# Editing a minibinder against a DUF35 domain-containing protein

Target, a DUF35 domain-containing protein: MTLESSETEFAATYAPYAAEGVLYPGREGSPLLEFAAGGRVLYLFDRSGPYAARPGPARFIIHGLLDPDGTQLLTEHEEPAERLDVVGVSAVAGQGVLLQVGRLNWVVRARVPLVLGSFIPLPPAQPGDWVAFRTLPPLHGFLPPLP

Starting minibinder: GLLAHRSPTNLPTEIHAAAEARGASSAEELIEVAVDVLEEYGEVDREKAEYDVELVVMFFLGVDREEARRIARETMRRFDERLRRAQ

Predicted structure:
């Protein structure tokens, strides 16, 4: 499996979970997109390549890898509320509801949908469960395929 | 553990995480990390992998894109050399 083939498959699979937002003009010499979505400016590796993304209204699949030390299901004593905070250059932490539990990724809604993978097995979970999470840097933006 | 690869989409984050874990701080050290990670993937789309390495180099080292491209090309060259020696 090549990286190009795998990325195409990923984008097709998670296209329904693309976040809607506004892309700011790029900064010279930066590998990061500046994408306003979910009430935050998210800094994402541009996985679409240097010429595909354009400023303005945009849809991006936001992908990251979970930090296991900062990721757990909410207990019954915790308030289920969507939270999303930027916690470093190109990383987020927050809380959200599982929309999908796939073999390789959780899809979590935390003010926007996030497609979150892990280096280690994730705890058993079902759609509708609530999770607190933190991502490792960097986050990635993938363009969904056209409808 | 953390060594289980989930998807080729994870390549830049895996290089970044490995670089941090190994305390890489120079271009040479980052190249060695990236080559080791690429070997774990085995088959890669060379152009996409080179681009992914370029992004990580810019992010991790803070160098401009032209220098990051040179470092990424060197990374891919060393990766190719390791594959040839393994035969």
């Amino acid at each position: 499996m090549t990286l190009e083939s795998s990325e195409t498959e990923f984008a097709a699979t998670y296209a329904p979970y693309a976040a809607e937002g506004v892309l700011y003009p790029g900064r010279e010499g930066s590998p990061l997109l500046e994408f306003a979505a979910g009430g935050r400016v998210l800094y994402l590796f541009d996985r679409s390549g240097p010429y595909a993304a354009r400023p303005g209204p945009a849809r991006f699949i936001i992908h990251g890898l979970l930090d296991p030390d900062g990721t757990q299901l909410l207990t019954e004593h915790e308030e289920p509320a969507e939270r999303l905070d930027v916690v470093g250059v190109s990383a987020v932490a927050g809380q959200g509801v599982l929309l999908q539990v796939g073999r390789l990724n959780w899809v979590v809604r935390a003010r926007v949908p996030l497609v979150l993978g892990s280096f280690i097995p994730l705890p058993p979970a079902q759609p509708g469960d609530w999770v607190a999470f933190r991502t490792l840097p960097p986050l990635h933006g993938f363009l969904p395929p056209l409808p | 553990g953390l060594l289980a690869h989930r998807s080729p989409t994870n390549l830049p984050t895996e290089i970044h995480a490995a670089a941090e874990a190994r305390g890489a701080s120079s271009a040479e050290e980052l190249i060695e990390v990236a080559v080791d990670v690429l070997e774990e993937y085995g088959e890669v789309d060379r152009e996409k992998a080179e681009y992914d390495v370029e992004l990580v180099v810019m992010f991790f080292l803070g160098v401009d894109r032209e220098e990051a491209r040179r470092i990424a090309r060197e990374t891919m060259r060393r990766f190719d050399e390791r594959l040839r020696r393994a035969q």

Every structure and binding effect described here is predicted by computation, not measured.

## Helices 1 and 3 of the binder

The first variant changes binder glutamate 14 to tryptophan and leucine 55 to tryptophan. Glu14 rests against target Phe119, and Leu55 against target Pro31 and Phe45. The pair is predicted to be severely damaging. No reliable complex emerges, perhaps because one or both large rings lack room.

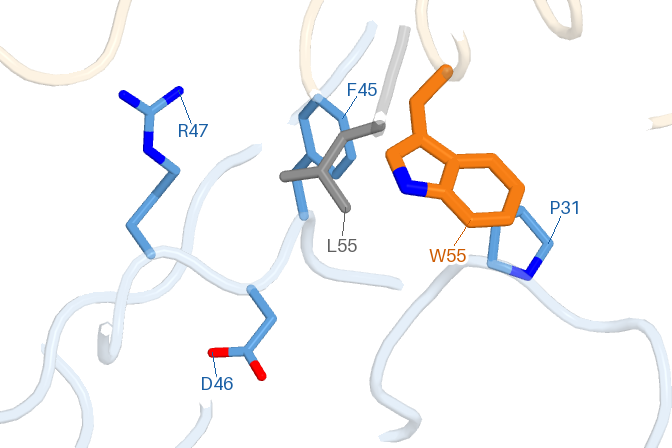
Binder leucine 55 to tryptophan near target Pro31 and Phe45, with the old side chain gray, the new one orange and target residues blue. Only one of the repeated predictions is pictured each time, with dashes for its possible hydrogen bonds; the description keeps to bonds found in a majority of the models.

Next come leucine 11 to tyrosine and tyrosine 51 to lysine. Leu11 touches target Leu3, while Tyr51 lies on target Gly49 and Pro50 and hydrogen-bonds to the Asp46 backbone. Predicted affinity decreases sharply. Tyr11 still reaches Leu3, but Lys51 finds no lasting partner, and binder Pro12 loses target Phe45 and Arg47. A flexible, charged chain may cover the glycine-proline loop less well than a ring.

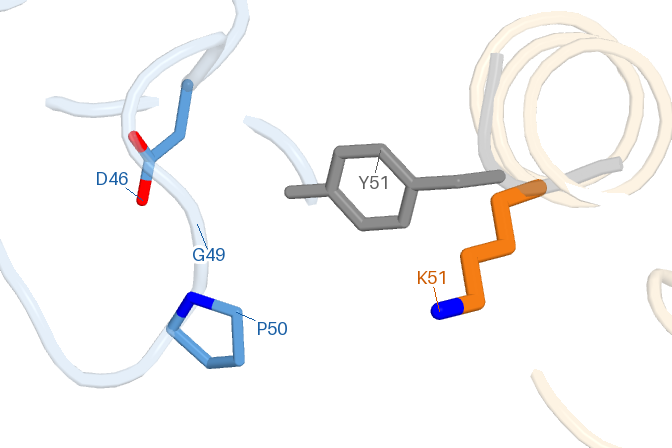
Binder tyrosine 51 to lysine, with target Asp46, Gly49 and Pro50.

Proline 12 to lysine is paired with lysine 48 to tyrosine. Pro12 nestles among target Phe45, Arg47 and His140; Lys48 touches target Glu4 and forms a salt bridge with Glu7. This variant is far inferior by the score, and its placement is uncertain. A long cation beside Arg47 and the loss of the bridge are both plausible causes.

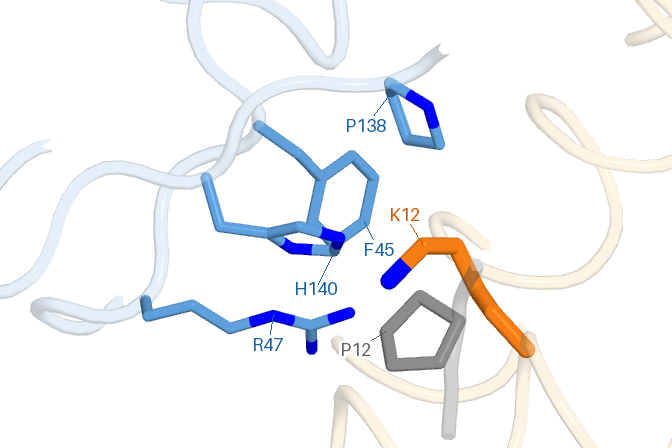
Binder proline 12 to lysine, with target Phe45, Arg47 and His140.

Another variant takes tyrosine 41, which touches target Leu3, to histidine, and tyrosine 51, on the target's Asp46–Pro50 stretch, to phenylalanine. Predicted affinity decreases. His41 makes no consistent contact, and Phe51, lacking the hydroxyl, only grazes Asp46. Either loss could contribute.

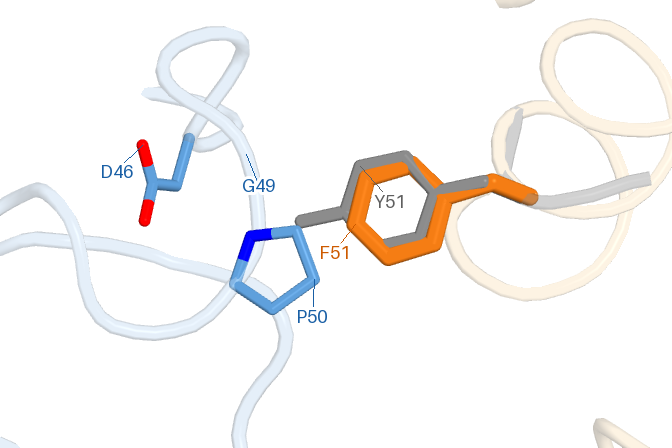
Binder tyrosine 51 to phenylalanine, with target Asp46, Gly49 and Pro50.

Arginine 6 to glutamate comes with lysine 48 to leucine. Arg6 has no regular partner, whereas Lys48 pairs with target Glu7. The combination is predicted to be damaging. The binder repositions, with Glu6 against target Leu104 and Leu48 against target Leu3, and these contacts apparently do not repay the lost charge pairing.

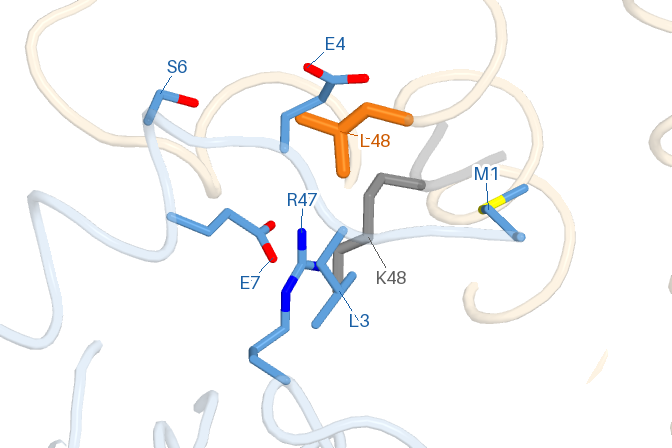
Binder lysine 48 to leucine, with target Leu3, Glu4, Glu7 and Arg47.

The next edits are asparagine 10 to histidine and tyrosine 51 to phenylalanine. Asn10 hydrogen-bonds to target His63 and touches Leu65; Tyr51 bonds to the target's Asp46 backbone. The variant is superior by the score and becomes the working design, with both edits carried forward. His10 spans target Leu65 and Phe119, binder Thr9 takes up the bond to His63, binder Thr13 gains target Leu136, and Phe51 sits on target Gly49. Since Phe51 also appeared in an inferior variant, the histidine ring on a hydrophobic patch is the likelier benefit, though it is not tested alone.

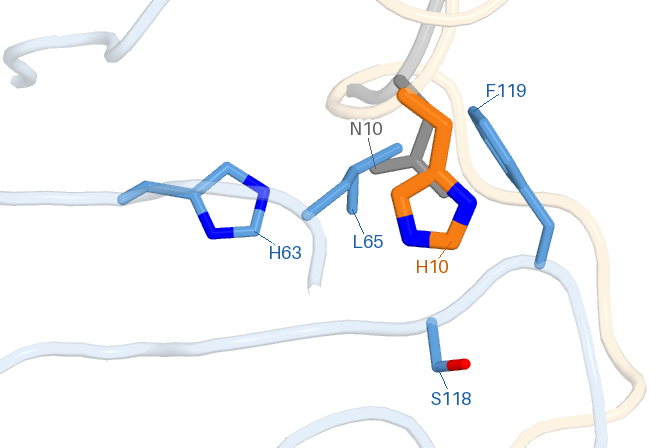
Binder asparagine 10 to histidine, with target His63, Leu65 and Phe119.

## Helix 3 and the target surface from Pro31 to Glu7

Glutamate 43 to arginine accompanies methionine 58 to arginine. In the working design, Glu43 touches target Leu3, and Met58 lies along target Gly29, Ser30 and Pro31. Predicted affinity decreases steeply, with no dependable binding arrangement. That target loop offers no acidic side chain to Arg58, which may be part of the problem.

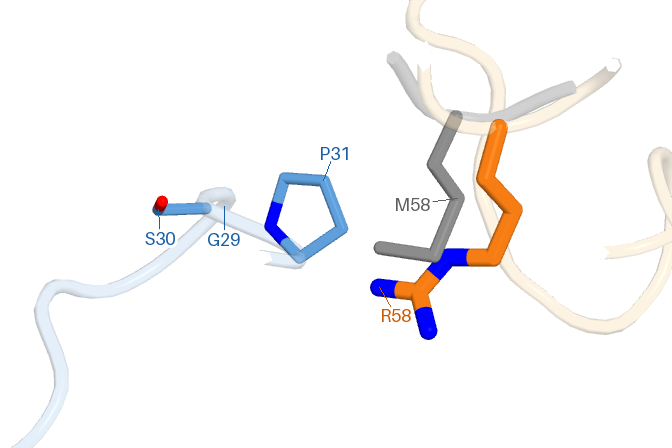
Binder methionine 58 to arginine, with target Gly29, Ser30 and Pro31.

Lysine 48 to glutamine is tried with leucine 55 to aspartate. Lys48 bridges to target Glu7 and bonds to the Arg47 backbone; Leu55 covers target Pro31 and Phe45. The edits are predicted to be highly damaging, and the complex is poorly defined. Burying a carboxylate against nonpolar rings is probably costly, and glutamine cannot form the salt bridge.

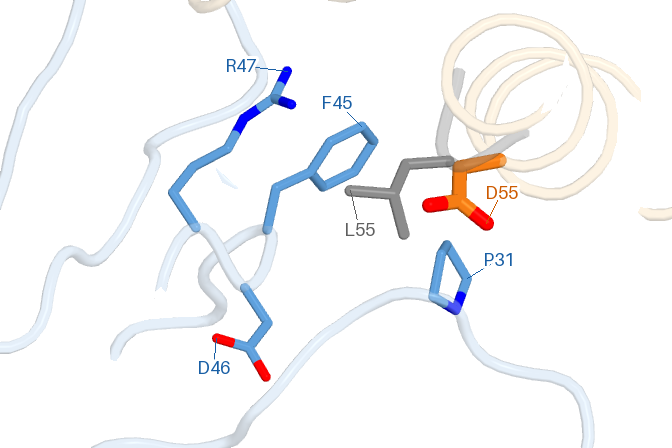
Binder leucine 55 to aspartate, with target Pro31, Phe45 and Arg47.

Leucine 3 to phenylalanine comes with phenylalanine 59 to leucine. Binder Leu3 has no stable contact, while Phe59 fills a pocket of target Pro31, Leu32, Phe45, Val89, Ser90, Pro137 and Pro138. By the score, the variant is much inferior. Phe3 stays unengaged, Leu59 reaches only Phe45 and Val89, and the binder settles differently. Leucine seems too small for this pocket.

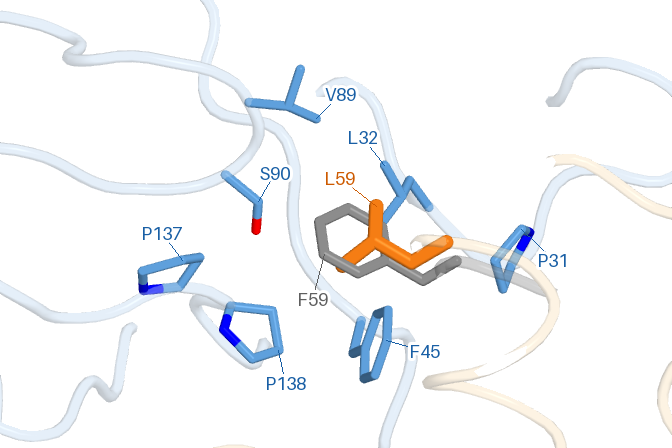
Binder phenylalanine 59 to leucine, with target residues including Leu32, Phe45, Val89 and Pro138.

The following variant changes glutamate 43, beside target Leu3, to aspartate, and lysine 48, the partner of target Glu7, to glutamate. A large decrease in affinity is predicted. Asp43 loses contact, Glu48 hydrogen-bonds to target Ser6 instead, and the binder moves, separating its Pro12 from target Phe45. Reversing the charge near Glu7 likely turns attraction into repulsion.

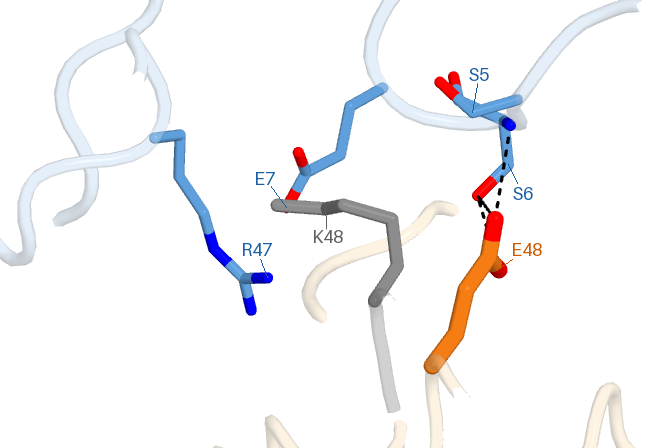
Binder lysine 48 to glutamate, with target Ser6, Glu7 and Arg47.

## The binder's N-terminal segment and its helical contacts

Histidine 5 to isoleucine is combined with aspartate 64 to serine. His5 touches target Leu104, and Asp64 has no persistent partner. The pair is predicted to be advantageous, and both edits enter the working design. Ile5 lies against target Phe119, Ile120 and Pro121 and makes a backbone-to-backbone hydrogen bond with Phe119, while Ser64 remains unengaged. The branched, nonpolar side chain, which favors an extended backbone, probably explains the gain, although Ser64 could act indirectly.

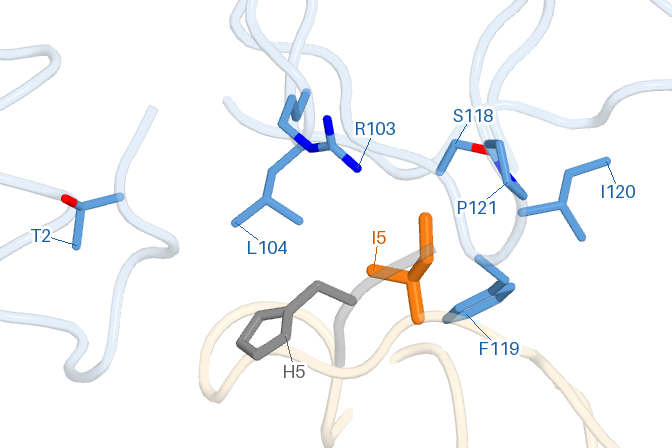
Binder histidine 5 to isoleucine, with target Leu104, Phe119, Ile120 and Pro121.

Leucine 3 to valine then joins lysine 48 to glutamate. Binder Leu3 now brushes target Phe119, and Lys48 still pairs with target Glu7. Predicted affinity decreases greatly. Val3 makes no lasting contact, Glu48 only skims target Ser6 and Glu7, and binder Phe59 loses target Ser90 and Pro138. Charge reversal is again a likely contributor.

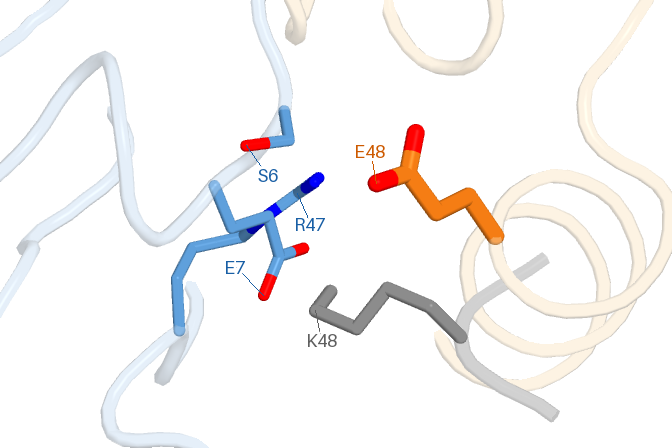
Binder lysine 48 to glutamate, shown beside target Ser6, Glu7 and Arg47.

In helix 1, the edits are proline 8 to phenylalanine and threonine 13 to serine. Pro8 touches target Ser6 and bonds through its backbone to Arg47. Thr13 meets target Leu65, Phe119 and Leu136 and hydrogen-bonds to His140. The variant is far inferior by the score and yields no trustworthy complex. Serine lacks the methyl that suits those nonpolar neighbors, and replacing proline may disturb the start of the helix.

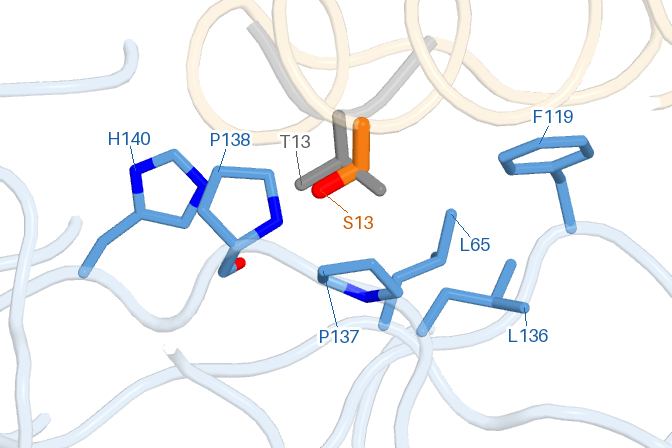
Binder threonine 13 to serine, with target Leu65, Phe119, Leu136 and His140.

Lysine 48 to arginine is paired with arginine 69 to alanine. Lys48 bridges to target Glu7, close to the like-charged Arg47, and Arg69 hydrogen-bonds to the target's Tyr51. The result is predicted to be strongly damaging. Arg48 keeps the bridge, Ala69 loses the bond, and binder Phe59 parts from target Pro138. Arg69 may matter, but these modest changes do not fully explain so large an effect.

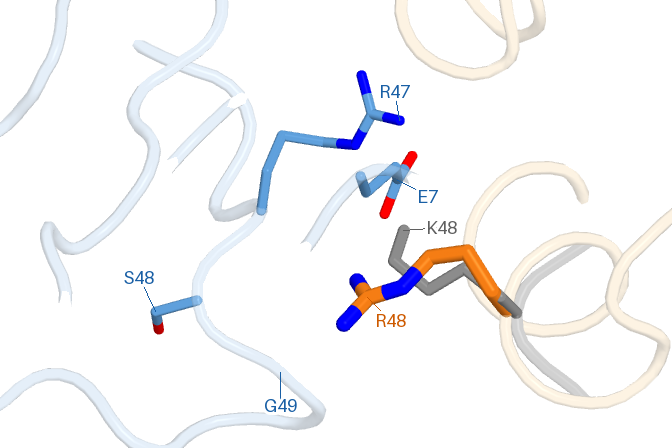
Binder lysine 48 to arginine, with target Glu7 and Arg47.

Next are isoleucine 5 to tyrosine and proline 12 to methionine. Ile5 runs along target Phe119 to Pro121, and Pro12 sits among target Phe45, Arg47 and His140. Predicted affinity decreases substantially. Tyr5 gives up the backbone bond and just reaches target Arg103 and Leu104, while Met12 loses Arg47. The binder is displaced and its Thr13 no longer bonds to His140, suggesting that one or both sites need a compact side chain.

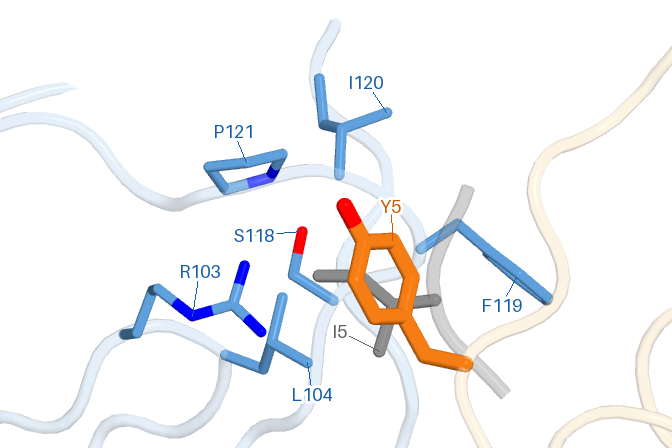
Binder isoleucine 5 to tyrosine, with target Arg103, Leu104, Phe119 and Pro121.

## The target's Phe45 region and its borders

Lysine 48 to leucine is combined with methionine 58 to glutamine. The lysine pairs with target Glu7, and the methionine lines target Gly29 to Pro31. The score places this variant as greatly inferior, and no convincing complex forms. Losing the bridge and bringing a polar amide against Pro31 may both contribute.

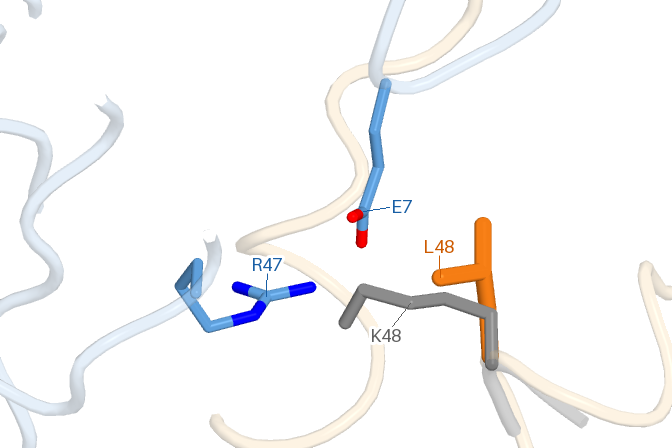
Binder lysine 48 to leucine, with the variant laid onto the earlier design's pose beside target Glu7 and Arg47.

Threonine 9 to isoleucine comes with phenylalanine 51 to valine. Thr9 touches target Phe10 and Phe142 and hydrogen-bonds to His63 and, through its backbone, Arg47. Phe51 covers target Gly49 and Pro50. The pair is predicted to be very damaging. Ile9 keeps its neighbors but cannot bond to His63, Val51 falls out of contact, and binder Thr13 loses target Phe119 and Leu136. The missing hydroxyl and missing ring are both candidate causes.

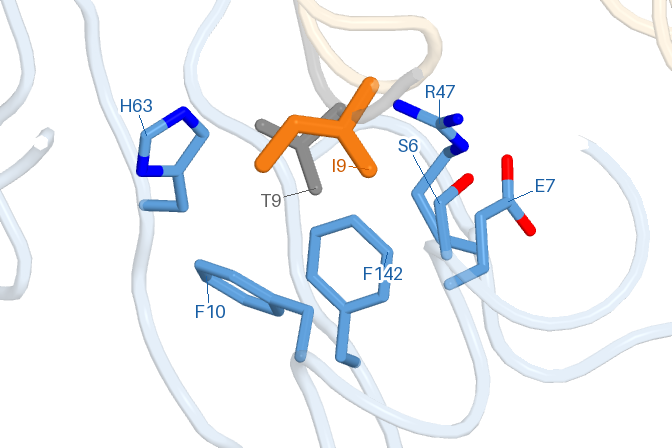
Binder threonine 9 to isoleucine, with target Phe10, Arg47, His63 and Phe142.

Phenylalanine 59 to asparagine accompanies arginine 65 to lysine. Phe59 occupies the pocket beside target Phe45, and Arg65 hydrogen-bonds to the target's Ser30 backbone. Predicted affinity decreases drastically, leaving the binder's position unresolved. A small, polar amide probably suits this largely nonpolar pocket poorly, and lysine may not reproduce the arginine's bond.

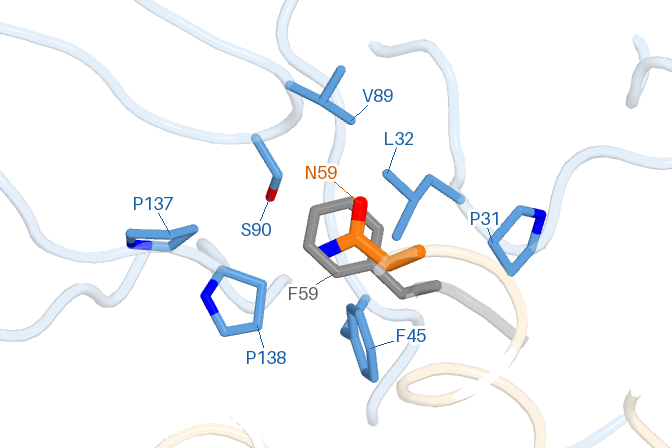
Binder phenylalanine 59 to asparagine, with target residues including Leu32, Phe45, Val89 and Pro137.

Leucine 55 to valine is tried with valine 56 to alanine. Leu55 rests on target Pro31 and Phe45, and Val56 lightly contacts Phe45. The variant is markedly inferior by the score, without a credible docked arrangement. Shortening both side chains likely leaves a gap over Phe45.

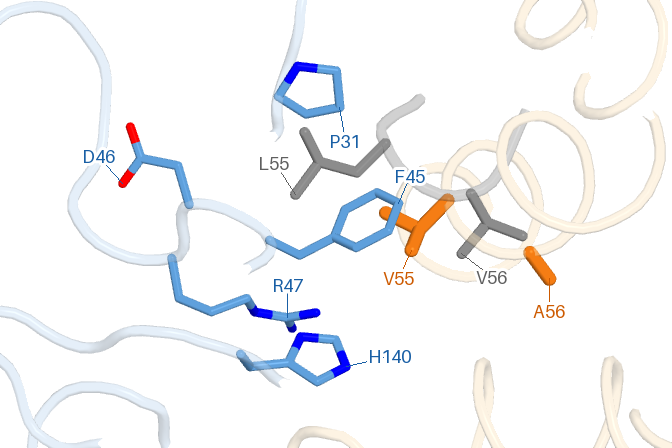
Binder leucine 55 to valine and valine 56 to alanine, with target Pro31 and Phe45.

## The whole interface

The best design overall carries histidine 5 to isoleucine, asparagine 10 to histidine, tyrosine 51 to phenylalanine and aspartate 64 to serine. It is far superior to the start by the score, and its interface is predicted with confidence.

Final minibinder: GLLAIRSPTHLPTEIHAAAEARGASSAEELIEVAVDVLEEYGEVDREKAEFDVELVVMFFLGVSREEARRIARETMRRFDERLRRAQ

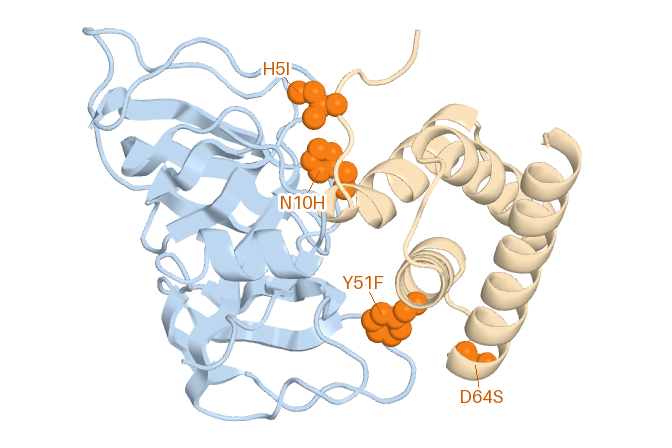
The final complex, with the target pale blue, the binder pale orange and side chains that differ from the start as orange spheres.

Because edits came in pairs, preferences at single positions are inferences. The predictions favor a closely fitted nonpolar center on helix 3: binder Phe59 in the pocket around target Phe45 and Val89, Leu55 over target Pro31 and Phe45, and Met58 along the target's Gly29–Pro31 loop. An aromatic ring at binder position 51 suits target Gly49 and Pro50, with no evident need for a hydroxyl.

Toward the binder's N-terminus, they favor branched, nonpolar Ile5 along target Phe119 to Pro121, and the His10 ring across target Leu65 and Phe119. Compact prolines suit binder positions 8 and 12, while threonines at 9 and 13 combine nonpolar contact with hydrogen bonds to target His63 and His140.

Around the edges, the favored design retains salt bridges from binder Lys48 to target Glu7 and from binder Asp52 to target Arg47, the latter never tested by an edit. Binder Arg65 and Arg69 bond to the target's Ser30 backbone and Tyr51, respectively.

The predictions argue against smaller or polar residues at binder positions 55 and 59, tryptophan at 55, polar or charged ones at 58, larger side chains at 8 and 12, tyrosine at 5, and replacing Lys48, particularly with an acid facing target Glu7.